# Fitting a minibinder to the helices of IF-3

An arginine juts from the middle of a helix on translation initiation factor IF-3 from Pseudomonadota, offering a binder both a charged tip and a long hydrocarbon stem. Here an 89-residue minibinder was modelled against the surface around it. No binding experiments were run, so every structure and outcome below is a computed prediction.

Target sequence: MPNAEPPVCKIIDLGKLKYQSRKKASETRRKQKTFEVKEIKIRPNIDTHDYTVKMRAVARFLDEGDKVRITLRFRGREMAHQDLGMKLLEHVKRDSANIAKIESEPKLEGRQMMMILAPR

Starting binder: SLEPVIVEREVELADGARAIGRVEVETNDPELAERVVEVAREVIRQRREGQPIPIADAEIEVGGRRYSLKIYVMTFQGKVLAAVEIEEL

Predicted complex (target, then binder):
Amino acid sequence: MPNAEPPVCKIIDLGKLKYQSRKKASETRRKQKTFEVKEIKIRPNIDTHDYTVKMRAVARFLDEGDKVRITLRFRGREMAHQDLGMKLLEHVKRDSANIAKIESEPKLEGRQMMMILAPR
Amino acid sequence: SLEPVIVEREVELADGARAIGRVEVETNDPELAERVVEVAREVIRQRREGQPIPIADAEIEVGGRRYSLKIYVMTFQGKVLAAVEIEEL
């Protein structure tokens, strides 16, 4: 059996702890920029890949100091599945609790359901 | 736009739970992708049930180049997902 140790990768920070980056981009932008509300649109039947991509964007916007409006639009027969949409938004709320606070709870507005997340 | 490298395999989490761990990495460098997947799967293993998205930062060196990783671990449909942002230093 070889005596070599496997490669070890340093993991600097887990959870909500954040390092200031060498770019200092997010902190500097917060001082110099009017913060925005970014919109992320999802569908009730979002798949795993699209969820990953959308939630990465949500996390990035919140890290940059922006608020995120998440909009779930029902199309055609999807209106019959409003409970699925609510469950999805409640999941997003729980999944993002480390980095976000809820500014507007999930609510149905016409043919869409929406909520607003703000940076913690 | 790049097609992601996706690795989806079973993993045992720190609390003993078993889950499908999925890592998505956007790069066209296969050596970098392999190293990032390795790091991201380790971050996934550290996740505990009931915890929301942890953010992990790491620095790695691949092929003489240094990279900063920001790893977002989330859950969806019974899977533990890692989305990775990569920035060359």
């Amino acid at each position: 059996m070889p005596n070599a140790e496997p490669p070890v990768c340093k993991i600097i920070d887990l959870g909500k702890l954040k390092y200031q980056s060498r770019k200092k981009a997010s902190e500097t932008r917060r001082k110099q920029k009017t913060f925005e509300v970014k919109e992320i649109k999802i569908r009730p039947n979002i798949d795993t890949h699209d969820y990953t991509v959308k939630m990465r964007a949500v996390a990035r916007f919140l890290d940059e100091g922006d608020k995120v409006r998440i909009t779930l639009r029902f199309r055609g027969r999807e209106m019959a599945h409003q409970d699925l949409g609510m469950k999805l938004l409640e999941h997003v709320k729980r999944d993002s609790a480390n980095i976000a606070k809820i500014e507007s709870e999930p609510k149905l507005e016409g043919r869409q359901m929406m909520m607003i997340l703000a940076p913690r | 736009s790049l097609e992601p490298v996706i690795v989806e395999r079973e993993v045992e989490l720190a609390d003993g739970a078993r889950a499908i761990g999925r890592v998505e990495v956007e790069t066209n460098d296969p050596e970098l992708a392999e190293r990032v997947v390795e790091v991201a799967r380790e971050v996934i293993r550290q996740r505990r049930e009931g915890q929301p998205i942890p953010i992990a930062d790491a620095e790695i060196e691949v092929g003489g180049r240094r990279y900063s990783l920001k790893i977002y671990v989330m859950t969806f449909q019974g899977k533990v997902l890692a989305a990775v942002e990569i920035e060359e230093l």

The starting binder laid a sheet across the target's helices. Its Tyr72 and Ala83 rested against that arginine, target Arg56, while its Glu26 paired with the charge. Nearby, binder Glu24 hydrogen-bonded to target His49, and binder Glu85 formed a salt bridge with target Arg60.

At each step, a script made one or more swaps in the best design so far, called the reference.

## The binder's loops

In the model, Pro52Gly rendered the binder stickier toward the target. This loop proline had leaned on target Asn98, whereas glycine only grazed Arg94, Asp95 and Asn98. The pose shifted, bringing binder Ile53 against target Ile99 and binder Ile55 against target Asp63. A more flexible backbone may have let those neighbours settle. This design became the reference.

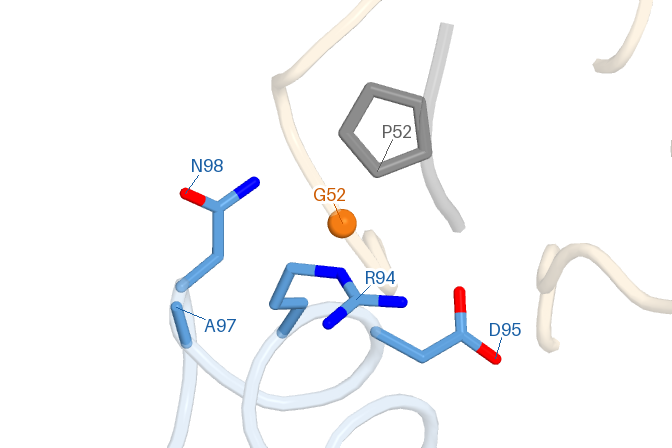
Pro52Gly near target Arg94, Asp95 and Asn98, with the old side chain in gray, the new residue in orange and target residues in blue. In every panel, a dashed line is a polar contact in that particular model; some don't hold up in repeat predictions, and the text doesn't count them.

With Pro4Glu, binding was expected to be far poorer. The loop glutamate hydrogen-bonded to target His49, which proline had only brushed. However, the binder lost both new isoleucine contacts and the salt bridge from its Glu26 to target Arg56, apparently more than the bond could repay. The swap was dropped.

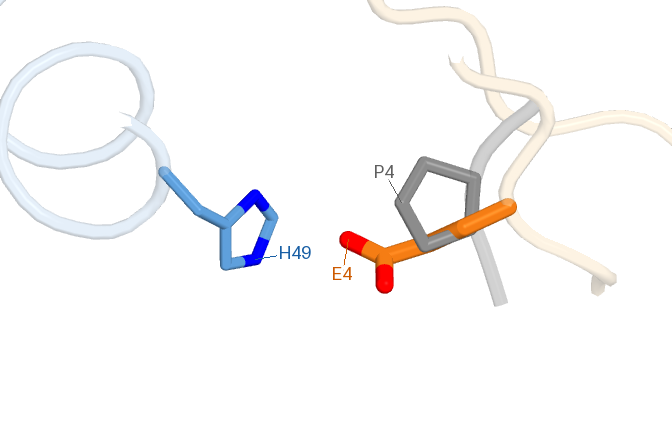
Pro4Glu beside target His49.

## The sheet and its surroundings

For Gln51Glu/Met74Phe, the prediction was essentially no effect. In the binder's fourth strand, methionine had touched target Tyr51, Thr52 and Met55, while the stiffer ring met Met55, Arg56, Ala59 and Asp95. Binder loop position 51 lost its faint contact with target Asn98, and binder Ile53 left target Ile99. Gains and losses may have cancelled, and neither swap was kept.

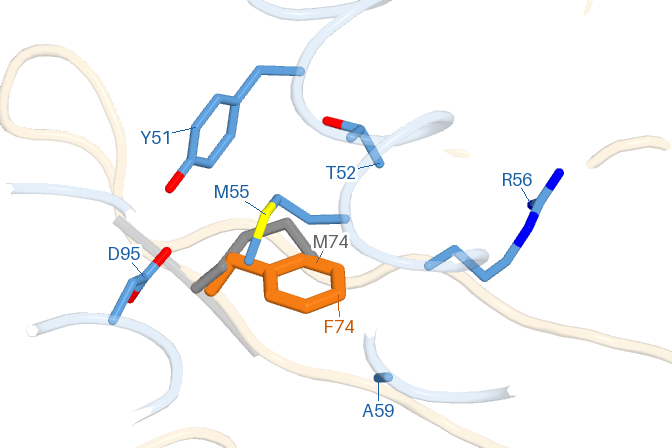
Met74Phe among target Tyr51, Thr52, Met55, Arg56, Ala59 and Asp95.

Against the reference, Gln46Arg tied on predicted affinity. Reaching from the binder's helix, the longer side chain lay more fully against target Leu14. Meanwhile, binder Ile55 parted from target Asp63, as did binder Glu85 from target Arg56. The reference stood.

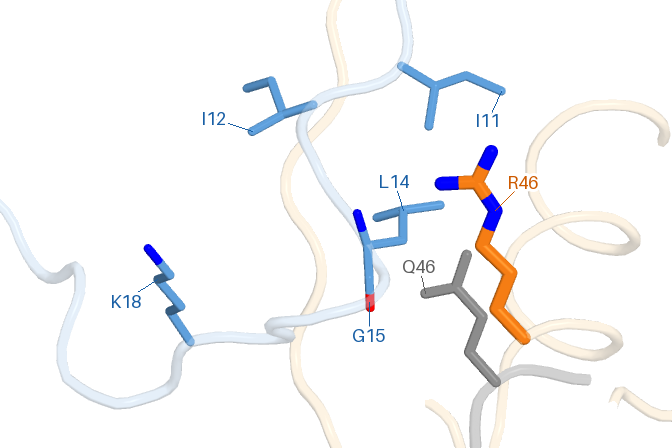
Gln46Arg near target Ile11, Leu14 and Lys18.

Glu24Pro left the modelled binder far less sticky and was discarded. The glutamate, in the second strand, had hydrogen-bonded to target His49 and nestled against Thr52, but proline merely skimmed Thr52. In the shifted pose, binder Phe76 reached target Leu88, while binder Arg22 and Ile55 lost target Thr48 and Asp63, respectively. Proline lacks a backbone NH, so it may have disturbed the strand as well as removing the bonding side chain.

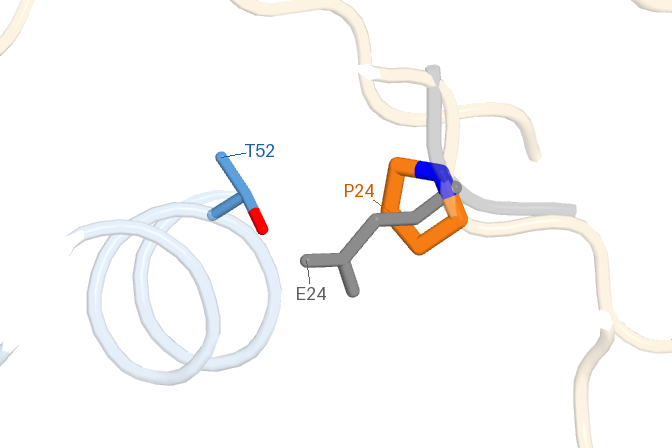
Glu24Pro beside target Thr52, with the old binder laid onto the new pose.

With Gln46Arg/Gln51Glu/Asp57Tyr, binding was predicted to be better, and all three swaps were carried forward. Their own contacts were faint. Binder position 46 moved from target Leu14 to Ile11, and binder position 51 stayed near target Asn98. In the binder's third strand, position 57 traded target Leu17 for Lys10, Ile11, Ile12 and Lys18. The pose shifted, and binder Lys70 formed a salt bridge with target Asp63. That pairing could explain the gain, though no single swap can be credited.

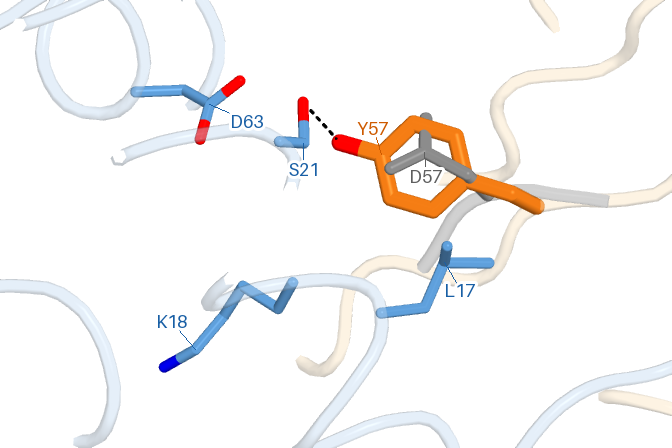
Asp57Tyr with target Leu17, Lys18, Ser21 and Asp63.

Lys70His was computed to be unfavorable. This fourth-strand position lost its salt bridge to target Asp63 and found no lasting replacement. Histidine is shorter than lysine and mostly uncharged at neutral pH, which probably made it a poor partner for the aspartate. Lysine stayed.

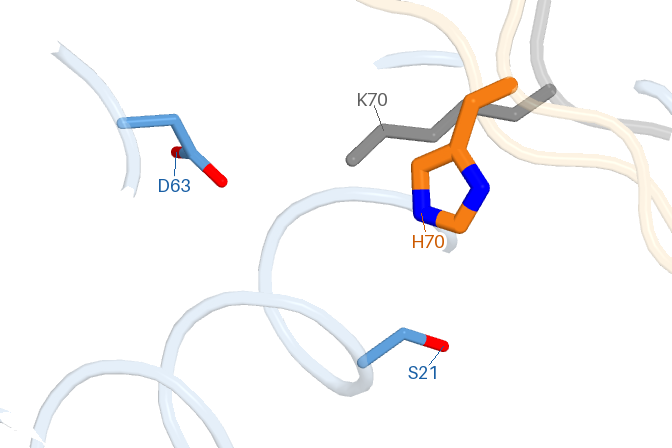
Lys70His near target Ser21 and Asp63.

The Arg41Phe variant matched the reference on predicted affinity and was not adopted. Neither side chain at this position in the binder's helix held on to the target, which may be why such a large chemical change mattered so little.

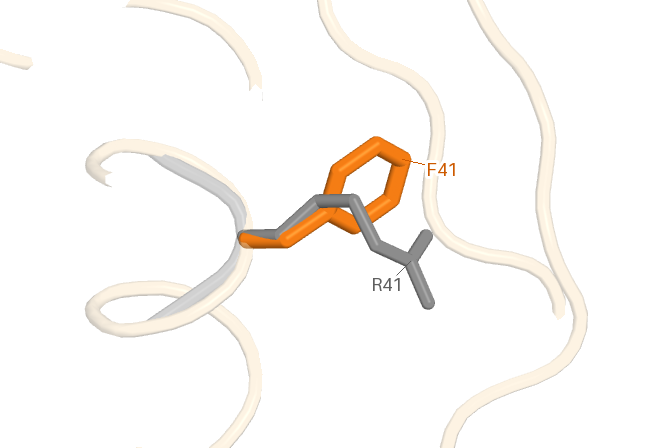
Arg41Phe, with no target residue close enough to be drawn.

## Along the target's Arg56 helix

Glu24Asp made the binder less sticky in the model and was set aside. Aspartate kept the negative charge and still touched target Thr52, but lost the hydrogen bond and packing with target His49. Since it is just one methylene shorter than glutamate, reach seemed to matter here.

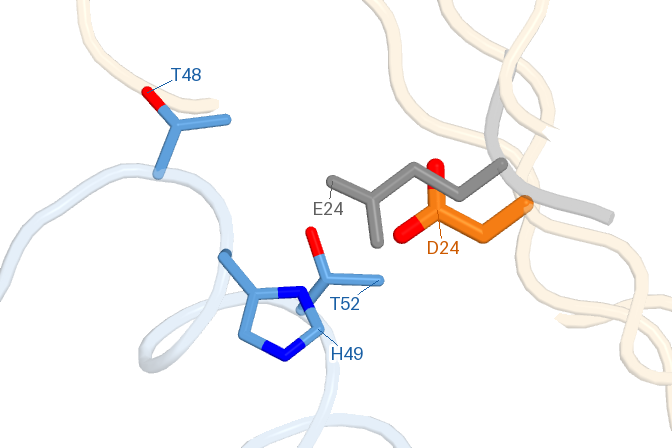
Glu24Asp beside target Thr48, His49 and Thr52.

With Glu38Asp/Ala83Met, expected binding was far poorer. Position 38 in the binder's helix had no stable target contact before or after. In the fifth strand, alanine had rested on target Arg56, and methionine spread onto Thr52 and Val53 as well. Binder Lys70 also lost its bridge to target Asp63. The extra bulk may have wedged the surfaces apart, although the swaps were not tested separately. Both were dropped.

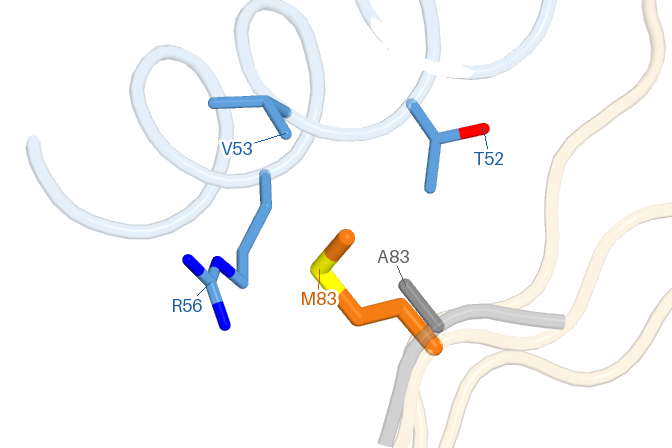
Ala83Met against target Thr52, Val53 and Arg56.

The prediction for Tyr72Glu was strongly unfavorable. The fourth-strand tyrosine had covered target Arg56 and Ala59, where a flat ring suits the arginine's stem and the alanine's methyl group. With glutamate, the model could not place the binder reliably, so there were no new contacts to interpret. Losing the ring's surface was a plausible cause, and tyrosine was retained.

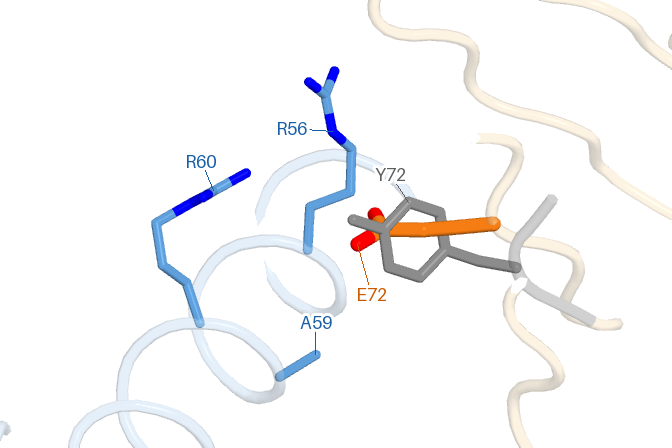
Tyr72Glu with target Arg56, Ala59 and Arg60.

Phe76Tyr drew level with the reference on computed affinity. Although the pose shifted, this fourth-strand ring still lay against target Ile46, Asp47, Thr48 and Tyr51, and it added a hydrogen bond to the backbone of target Ile46. A hydroxyl gives up bonds to water on entering an interface, which may have offset the benefit. Phenylalanine stayed.

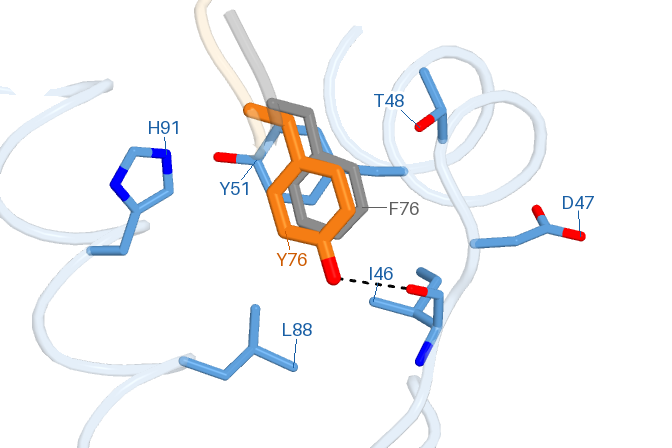
Phe76Tyr among target Ile46, Asp47, Thr48 and Tyr51.

## Around target Asn98 and Asp63

Glu10Leu/Pro54Thr rendered the modelled binder stickier and gave a new reference. Position 10, in the binder's first strand, had no persistent target contact either way. In the third strand, proline had pressed on target Leu14, while threonine lightly touched target Asn98. Binder Gly52 and Ile53 gained backbone hydrogen bonds to that asparagine, and Ile53 settled against target Met55, though binder Thr75 lost a hydrogen bond to target Asp95. Removing proline may have freed the adjoining loop, but neither swap was tried alone.

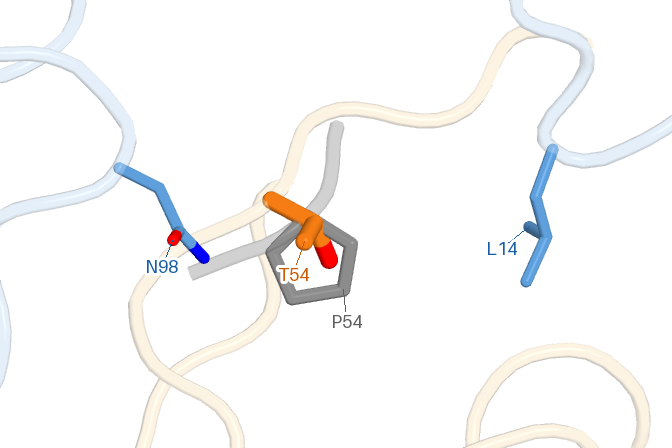
Pro54Thr with target Leu14 and Asn98.

With Ile53Gln/Lys70Trp/Gln77Ile, binding was predicted to be far poorer. Binder Ile53 had nestled among target Met55, Asp95, Ser96 and Ile99. Glutamine kept the backbone bonds and added a hydrogen bond to the Met55 backbone, but no longer fitted snugly against Met55 or Ser96. Tryptophan exchanged the salt bridge to target Asp63 for contact with target Lys18 and Arg22. Binder loop position 77, which had grazed target Ile46 and Thr48, now grazed only Thr48.

Elsewhere, binder Tyr72 and Thr75 gained hydrogen bonds to target Arg22 and Asp95, respectively. Binder Gly52 lost its bond to target Asn98, and binder Phe76 left target Leu88 and His91. Lost packing and charge pairing probably outweighed the new bonds, but the blame could not be divided. None of the swaps was kept.

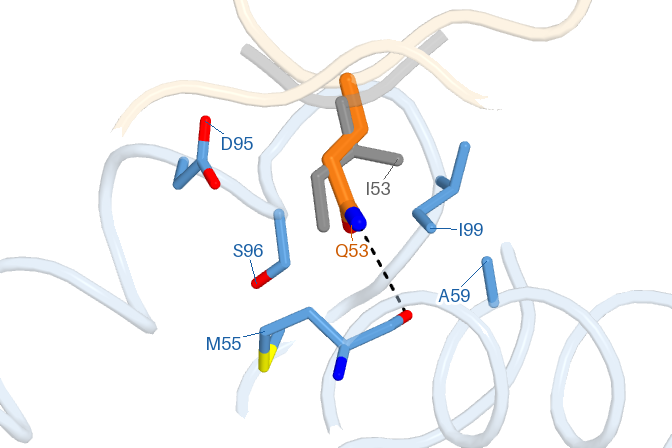
Ile53Gln among target Met55, Ala59, Asp95, Ser96 and Ile99.

Lys70Tyr/Glu85Trp came out unfavorable in the model. Tyrosine gave up the salt bridge to target Asp63 and only brushed target Ser21. In the fifth strand, glutamate had touched target Arg56 and paired with Arg60, whereas tryptophan simply lay against Arg60. Binder Val39 and Tyr72 picked up target Ile11 and Arg60, respectively, apparently too little to replace the charge pairs. The reference was unchanged.

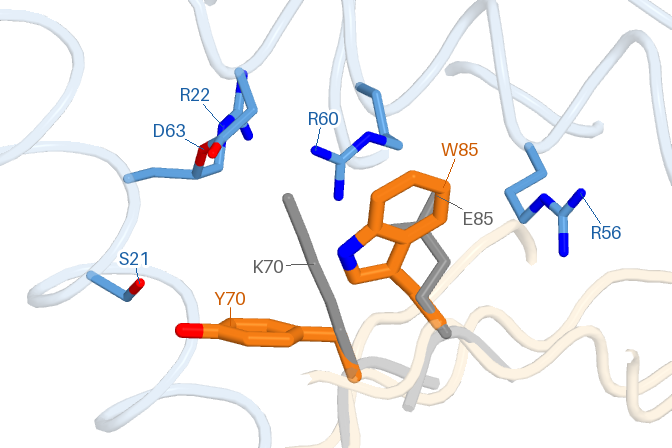
Glu85Trp and Lys70Tyr near target Ser21, Arg56, Arg60 and Asp63.

## The edge and face of the sheet

Against the reference, Glu61Pro tied on predicted affinity and was not taken up. The binder's third strand had paired backbone to backbone with a stretch near the target's N-terminus. Proline removed the bond to target Val8, and the bonds from binder Tyr57 and Glu59 to target Ile12 and Lys10 disappeared too. The tie suggested that this pairing contributed little.

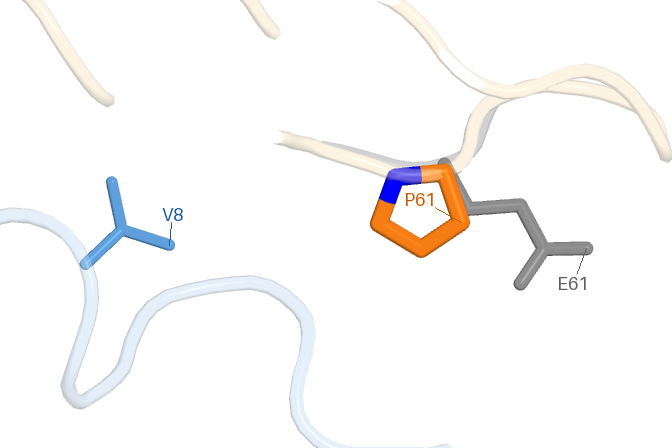
Glu61Pro beside target Val8.

Arg46Ala/Thr75Ser left the modelled binder about as sticky as before. Alanine removed only a glancing contact between the binder's helix and target Ile11. Serine preserved the fourth strand's backbone hydrogen bonds to target His91 and Asp95, which seemed not to need threonine's methyl group. Binder Glu59 and Ile60 lost their contacts with target Lys10 and Cys9 at little apparent cost. Neither swap was retained.

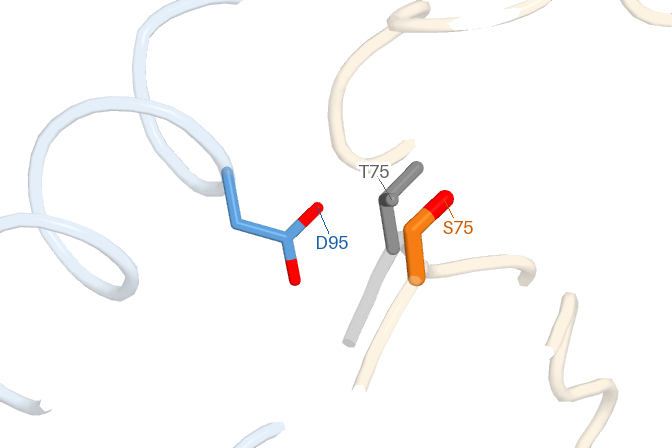
Thr75Ser beside target Asp95.

With Met74Phe alone, binding was expected to be better, and the swap was kept. Methionine had touched target Tyr51 and Met55, and the broader ring added Thr52 and Arg56. As the pose shifted, binder Ile53 moved its packing from target Met55 and Asp95 to Ala59. Binder Ile55 met target Asp63 and binder Tyr72 met target Arg60, while binder Gly52 lost its bond to target Asn98. The same swap had earlier tied alongside Gln51Glu, so its value probably depended on the changes accumulated since.

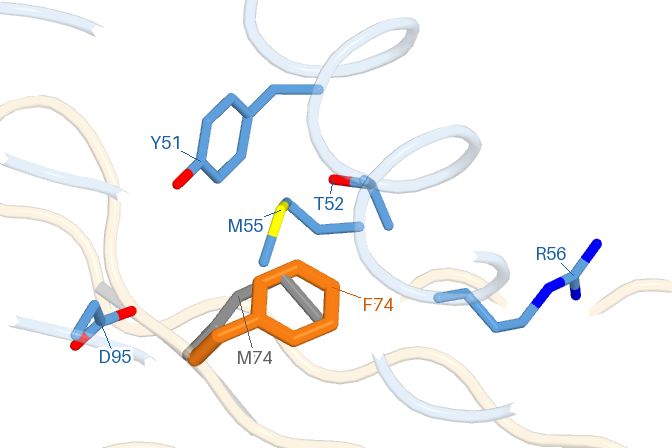
Met74Phe among target Tyr51, Thr52, Met55, Arg56 and Asp95.

## The whole interface

That last design was the best overall, with predicted binding far better than at the start. It carried Glu10Leu/Gln46Arg/Gln51Glu/Pro52Gly/Pro54Thr/Asp57Tyr/Met74Phe.

Final binder: SLEPVIVERLVELADGARAIGRVEVETNDPELAERVVEVAREVIRRRREGEGITIAYAEIEVGGRRYSLKIYVFTFQGKVLAAVEIEEL

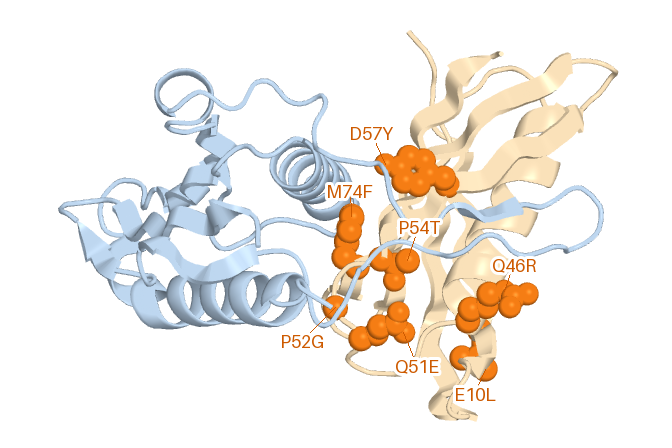
The final complex, with the target in pale blue, the binder in pale orange and side chains that differ from the start as orange spheres.

The predictions favored an aromatic fourth strand laid against the target's Arg56 helix. Binder Tyr72 covered target Arg56, Ala59 and Arg60, and binder Phe74 covered target Tyr51, Thr52, Met55 and Arg56. At binder position 76, either phenylalanine or tyrosine suited the patch around target Ile46 and Tyr51. Alongside, the model preferred a flexible binder loop with Gly52, followed by a hydrophobic Ile53 against target Ile99.

Around that core, the predictions favored long charged side chains on the binder: Glu24 to reach target His49, Lys70 for target Asp63 and, on less direct evidence, Glu85 for target Arg60. They argued against glutamate at binder positions 4 and 72, aspartate or proline at 24, and losing the charge at 70. Bulk at binder position 83 and a polar side chain at 53 also looked best avoided, although both were seen only in combination with other swaps.